Student: One glutamate on the target sits between an arginine and a lysine of the binder. What are these proteins?

Tutor: The target is a DUF3783 domain-containing protein from Anaerosporobacter, and the binder is a nanobody. Every structure and outcome here is computed, not measured.

Student: The target sequence is: MEKILLFQSKEATNIRKIATPMHIKVVEVEVSQFKQTLGKLAGYDKEEEDIVYEGEAPEGSLMVFCDFTESHFNTMLQKMRAAKIPMTYKAVMTAVNRTWDVFHMYEEMEMERKAYENRK

The starting nanobody, numbered sequentially rather than by an antibody scheme, is: QVQLQESGGGLVQAGGSLRLSCAASGIALNSALAAWYRQTPGKQRERIAIINFNGSIDYVDSVKGRFTISRDDAKNTMYLQMNSLIPEDTAVYYCNLKRLFLGELEDFWGRGTQVTVSS

Predicted complex (target, then binder):
């Protein structure tokens, strides 16, 4: 099932306006859940214990696309651009990052940005 | 830098089979949308097979049941098995990868490989 994991964004209502007609679920993740893996947050992996995180949130908003077809992925990106919906980081769930917690995902996104900047 | 190299094209008689390969470097296939396109002279490039992010596979009707797309993550190589070939399959075949990078969709294309099906 196609899902969007949404982190630290004020745009959930606008994202649902695009996603719901395509039968895509939007899961808003609270900072207290940021020590859980992406796979557990998407409901793909078994939860054993609730780990509650009580510290500071990482900077920026994040959107993770889970199990998308190309058609819905292109439509989602196109409509978000047309509606000027801000999003600091966008990522696709993979077999590798499914096992990462949210902080690890944020670190990888920032590493990608810095690596691009250093090539300039 | 990302590089895609197709191989496996050539001349084949109708009813025959070919297996195309697309070797990728600089990008992991399992982190991108992976697709095969083909183009005949005078027509737009057509996507004929794709592996979606969720692993589901789509084909255009003209190749369903005859062509199979697959991926070998260990070799970072995508394949197109083409069976029961007909002259209408004659085209240049391109591999295509799309990835999300810095919030933007990037397209990468191979140089193409010619497939010619004789009657």
């Amino acid at each position: 099932m196609e899902k969007i994991l949404l982190f630290q964004s004020k745009e959930a209502t606008n994202i649902r306006k695009i996603a719901t007609p395509m039968h895509i679920k939007v899961v808003e993740v609270e900072v207290s859940q940021f020590k859980q893996t992406l796979g557990k947050l998407a409901g793909y992996d078994k939860e054993e214990e609730d780990i509650v995180y009580e510290g500071e949130a990482p900077e920026g908003s994040l959107m993770v696309f889970c199990d998308f077809t190309e058609s819905h992925f292109n439509t989602m990106l196109q409509k978000m651009r047309a509606a000027k919906i801000p999003m600091t980081y966008k990522a696709v769930m993979t077999a590798v990052n499914r096992t990462w917690d949210v902080f690890h995902m944020y670190e990888e996104m920032e590493m990608e940005r810095k690596a691009y900047e250093n090539r300039k | 830098q990302v590089q895609l190299q197709e191989s496996g094209g050539g001349l084949v008689q109708a009813g025959g089979s070919l297996r195309l390969s697309c070797a990728a470097s600089g990008i992991a296939l399992n982190s991108a949308l992976a697709a095969w396109y083909r183009q005949t002279p005078g027509k737009q490039r057509e996507r004929i097979a794709i592996i979606n992010f969720n692993g589901s596979i789509d084909y255009v009707d003209s190749v369903k049941g005859r062509f199979t797309i697959s991926r070998d993550d260990a070799k970072n190589t995508m394949y197109l098995q083409m069976n029961s070939l007909i002259p209408e399959d004659t085209a240049v075949y391109y591999c295509n990868l799309k990835r999300l990078f810095l919030g933007e969709l990037e397209d990468f294309w191979g140089r193409g490989t010619q497939v010619t099906v004789s009657s």

Tutor: That glutamate is the target's E70, salt-bridged to the binder's R47 and K98. Every swap is in the binder, and each candidate is built on the running best and compared with it.

Student: The binder's F53, in CDR2, touches target F68, F73 and V92. In CDR3, L102 touches target E112, R113 and Y116, and L105 touches F73. With F53→L, L102→I and L105→Y, would the complex be more or less stable?

Tutor: Far less stable, by prediction. No reliable binding arrangement emerges, so contacts can't tell us which swap is responsible.

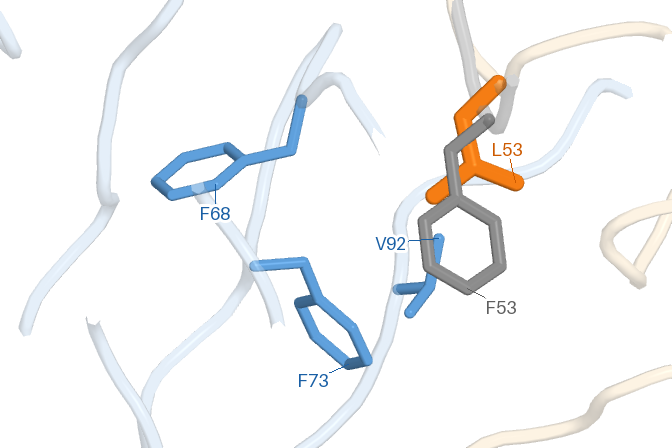
F53→L beside target F68, F73 and V92, with the old side chain gray, the new one orange and target residues blue. These views use one predicted model apiece and draw its polar contacts as dashes; the text goes by what most predictions agree on, which may be fewer bonds.

Student: Is binding preserved with F53→I alone, which also removes that ring?

Tutor: Essentially preserved, in the model. I53 keeps only target V92, while the binder's L33 gains F73, perhaps compensating. The starting design remains the running best.

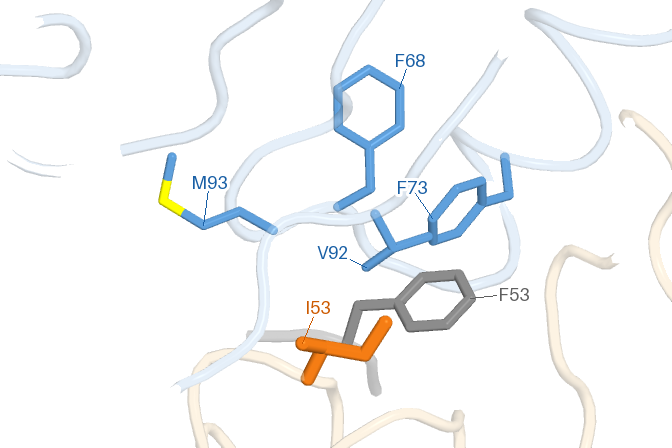
F53→I with target F68, F73, V92 and M93.

Student: In CDR1, S31 grazes target T94 and L33 rests against E70. In CDR2, S56 brushes T69. Do S31→D, L33→V and S56→K weaken or strengthen binding?

Tutor: Neither; predicted binding is steady. D31 and V33 keep similar contacts, and K56 has no lasting partner. The new charges probably lie too far out to matter.

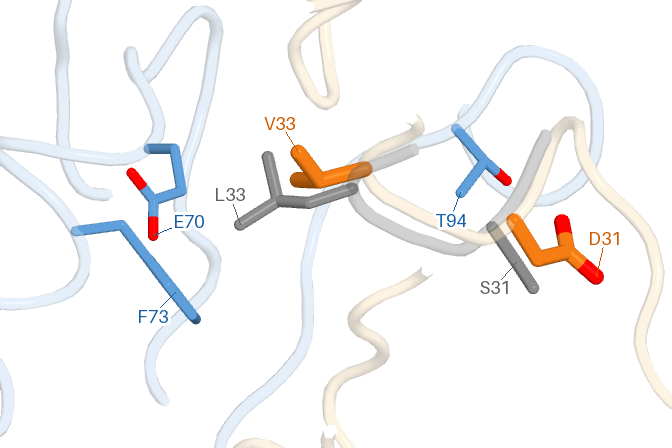
L33→V and S31→D with target E70, F73 and T94.

Student: Should I prioritize L33→F, where the leucine touches only target E70?

Tutor: Yes; predicted binding rises, making this the running best. F33 reaches target T69 and F73 as well as E70. The broad ring probably fills space that leucine leaves open.

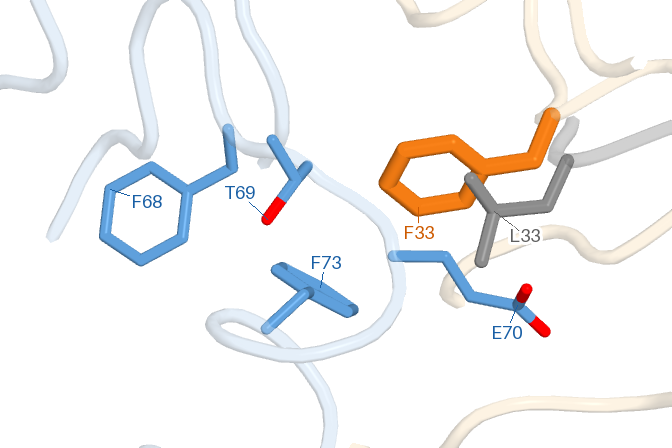
L33→F with target F68, T69, E70 and F73.

Student: S31 grazes target T94, CDR2's N54 lies against D67, and L105 meets F73. Do S31→R, N54→L and L105→M improve affinity?

Tutor: Yes, predicted affinity improves greatly, and all three carry forward. R31 forms a salt bridge with target E112, L54 covers Y44, D67, M93 and T94, and M105 adds L77. The binder's N52 gains hydrogen bonds to D67 and F68, though L102 loses its backbone bond to E112. Burying more nonpolar surface plausibly helps, but this candidate can't apportion credit.

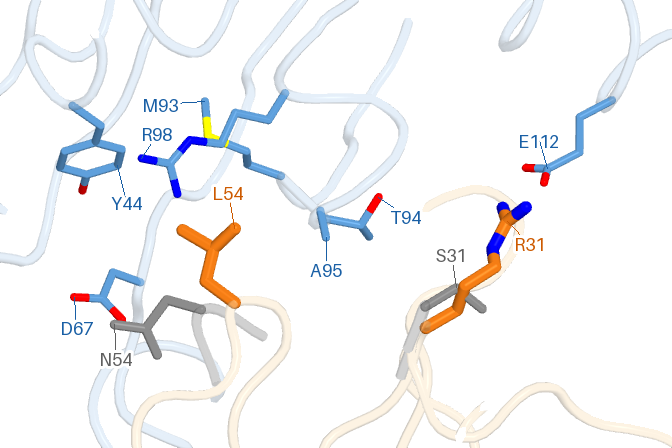
N54→L and S31→R with target Y44, D67, M93, T94, A95, R98 and E112.

Student: CDR3's F101 leans on target E112 and Y116. Would F101→V make the complex more or less stable?

Tutor: About equally stable, as computed. V101 only skims E112, which suggests the ring's contacts contribute little.

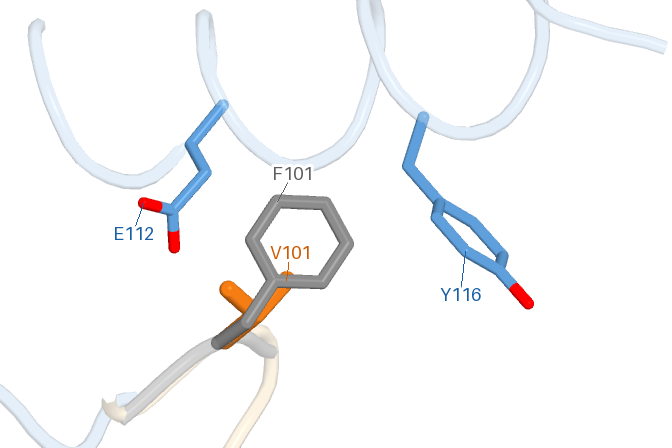
F101→V with target E112 and Y116.

Student: Is binding preserved with F101→Y, keeping a ring at that spot?

Tutor: Yes, it's predicted to hold about level. Y101 touches target E112 but not Y116, and the binder's L102 regains its backbone bond to E112. The position seems tolerant, and F101 stays.

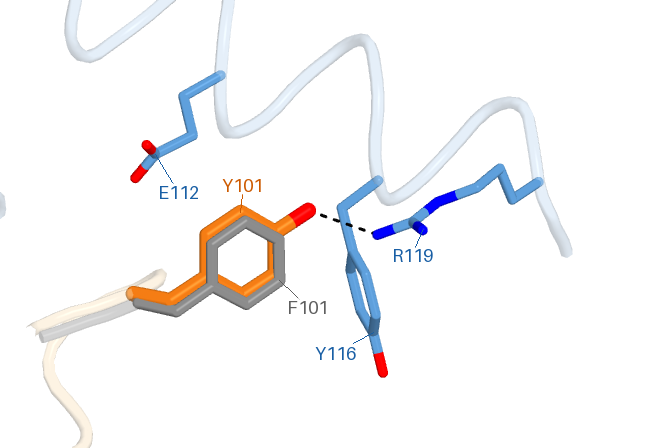
F101→Y with target E112, Y116 and R119.

Student: F33 now lies across target F68, T69, E70 and F73. Does F33→P weaken or strengthen binding?

Tutor: It sharply weakens predicted binding. P33 makes no stable contact, the binder's I50 loses E70, and N52 loses its bonds to D67. A new backbone bond from F53 to target A95 suggests a shifted fit. Proline removes the aromatic surface and may also distort the backbone.

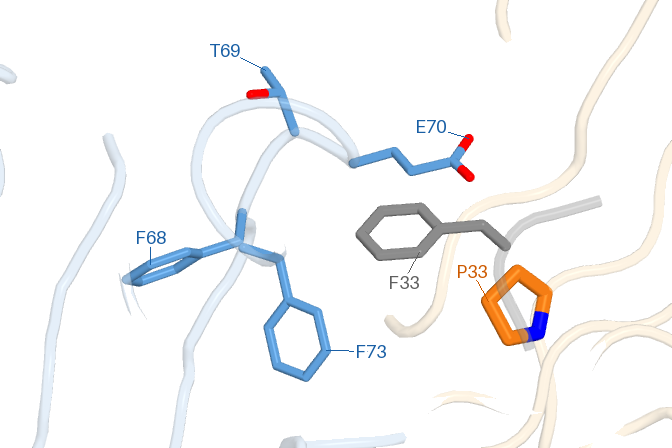
F33→P with target F68, T69, E70 and F73.

Student: CDR1's N30 grazes target T94. CDR3's L100 nestles among F73, K90, A91 and V92, and L102 touches E112 and Y116. Should I prioritize N30→K, L100→P and L102→F?

Tutor: No; predicted binding falls. K30 reaches target V96, F102 meets E112, R113 and Y116, and P100 loses K90 and A91. The binder's F53 also loses F73, and M105 loses L77. Target R119 gains a salt bridge with the binder's E106 but approaches its like-charged R99. Proline may underfill the leucine's site, though no swap is isolated.

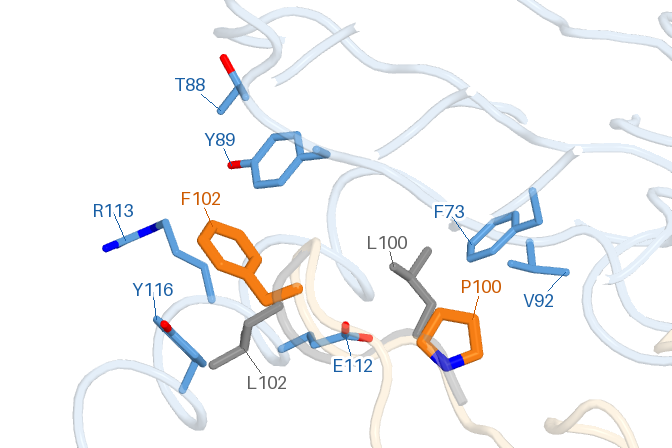
L100→P and L102→F with target F73, T88, Y89, V92, E112, R113 and Y116.

Student: F33 spans target F68 to E70 plus F73, F53 touches F73 and V92, and L54 covers Y44, D67, M93 and T94. Do F33→L, F53→Y and L54→N improve affinity?

Tutor: No, predicted affinity drops steeply. L33 has no steady partner, and N54 keeps just a hydrogen bond to D67. Y53 touches V92 and bonds to A95 through the backbone. The binder's I50 and N52 again lose E70 and D67. Undoing two swaps from earlier gains is the likely cost.

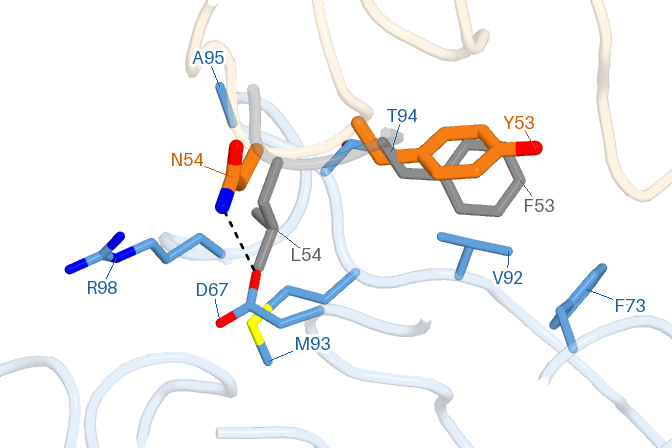
F53→Y and L54→N with target D67, F73, V92, M93, T94, A95 and R98.

Student: With only F53→Y, at that ring beside target F73 and V92, would the complex be more or less stable?

Tutor: More stable, by prediction, so this becomes the running best. Y53 touches just V92, and the contacts don't explain the gain. It does point to the other two swaps as the previous candidate's problem.

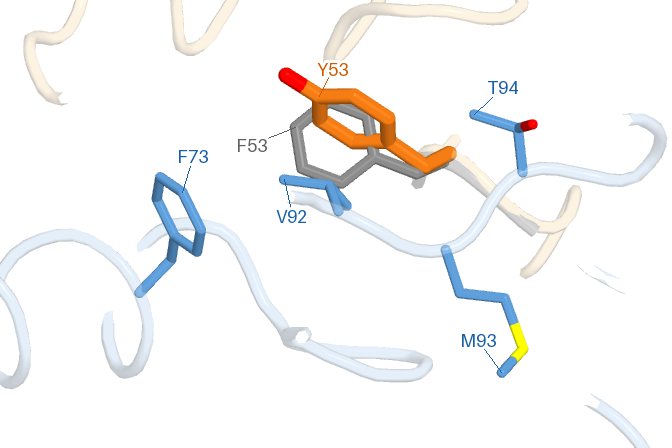
F53→Y with target F73, V92, M93 and T94.

Student: S56 now hydrogen-bonds to target D67. Is binding preserved with S56→T?

Tutor: Yes, essentially, in the model. Threonine offers the same hydroxyl and keeps the bond, with no evident benefit from its methyl. S56 stays.

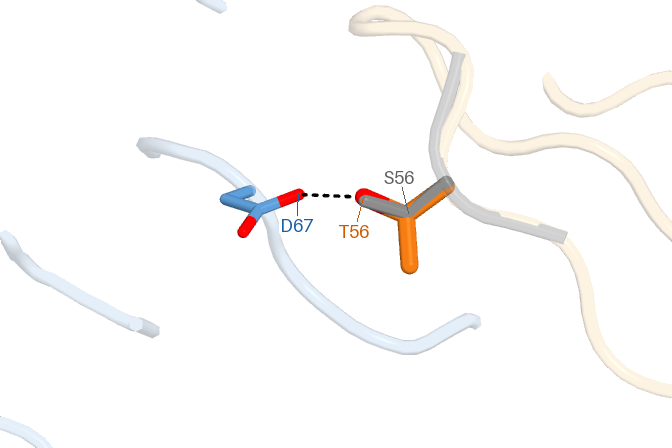
S56→T with target D67.

Student: Does L100→I, amid target F73, K90, A91 and V92, weaken or strengthen binding?

Tutor: It greatly weakens predicted binding, although I100 loses only A91. Isoleucine is leucine's size but branches nearer the backbone, so this site probably selects for shape as well as hydrophobicity.

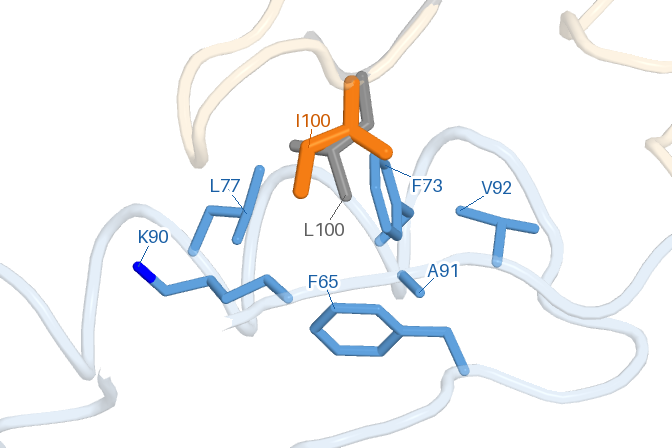
L100→I with target F65, F73, L77, K90, A91 and V92.

Student: In the running best, R31 merely brushes target T94. Should I prioritize R31→S?

Tutor: No particular reason; predicted binding is about unchanged. Serine brushes T94 too. The earlier salt bridge to E112 doesn't persist, so that large gain more likely came from L54, M105 or both.

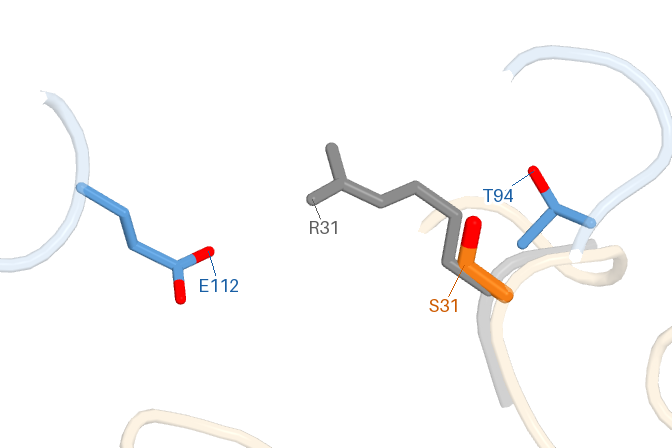
R31→S with target T94 and E112.

Student: Does R31→K, keeping the charge near target T94, improve affinity?

Tutor: No, predicted affinity is steady. Lysine makes the same glancing contact, as fits a position on the rim. R31 stays.

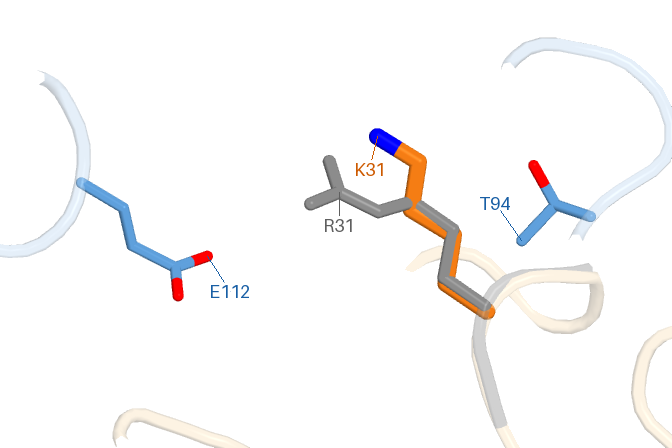
R31→K with target T94 and E112.

Student: F33 covers target F68, T69, E70 and F73, S56 bonds to D67, and M105 touches F73 and L77. Would F33→I, S56→T and M105→F make the complex more or less stable?

Tutor: Far less stable, as computed. I33 and T56 have no lasting contacts, and F105 trades L77 for E70. The binder's R47 and I50 lose E70 and N52 loses a bond to D67, while new contacts, including R31 with target E108, suggest a shifted fit. S56→T is neutral alone, so the lost ring at 33, the added ring at 105, or both are likelier causes.

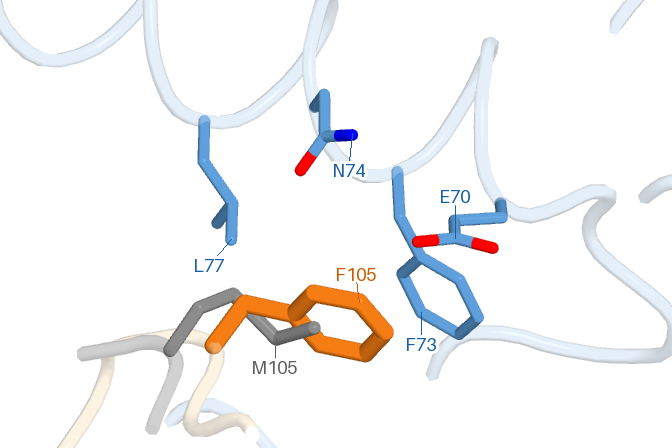
M105→F with target E70, F73, N74 and L77.

Student: Which design is best overall?

Tutor: The one carrying S31→R, L33→F, F53→Y, N54→L and L105→M. It has a confidently modelled interface and is predicted to bind far better than the start.

Its sequence is: QVQLQESGGGLVQAGGSLRLSCAASGIALNRAFAAWYRQTPGKQRERIAIINYLGSIDYVDSVKGRFTISRDDAKNTMYLQMNSLIPEDTAVYYCNLKRLFLGEMEDFWGRGTQVTVSS

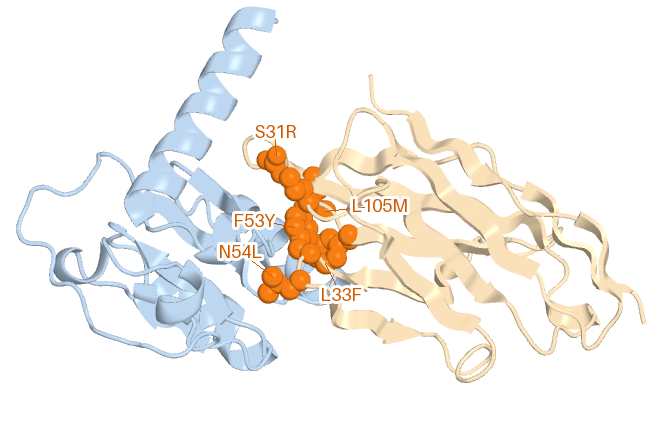
The whole final complex, with the target pale blue, the binder pale orange and side chains that differ from the start as orange spheres.

Student: So what does this target want from a binder?

Tutor: The predictions favor nonpolar side chains of the right shape around target F73 and V92: phenylalanine at binder position 33, leucine at 100 and tyrosine at 53. They also favor leucine at 54, over target M93 and T94, together with methionine at 105, against F73 and L77, though those two are never cleanly separated.

Polar contacts frame this patch in the best model. The binder's R47 and K98 pair with target E70, E104 pairs with R81, and N52 and S56 hydrogen-bond to D67. Of these binder positions, only 56 is varied, and it accepts threonine. Positions 31 and 101 look tolerant.

The predictions argue against proline at 33 and isoleucine at 100. Less certainly, because they fail only alongside other swaps, they disfavor giving up the ring at 33 for an aliphatic side chain, returning to asparagine at 54, proline at 100 and an aromatic ring at 105.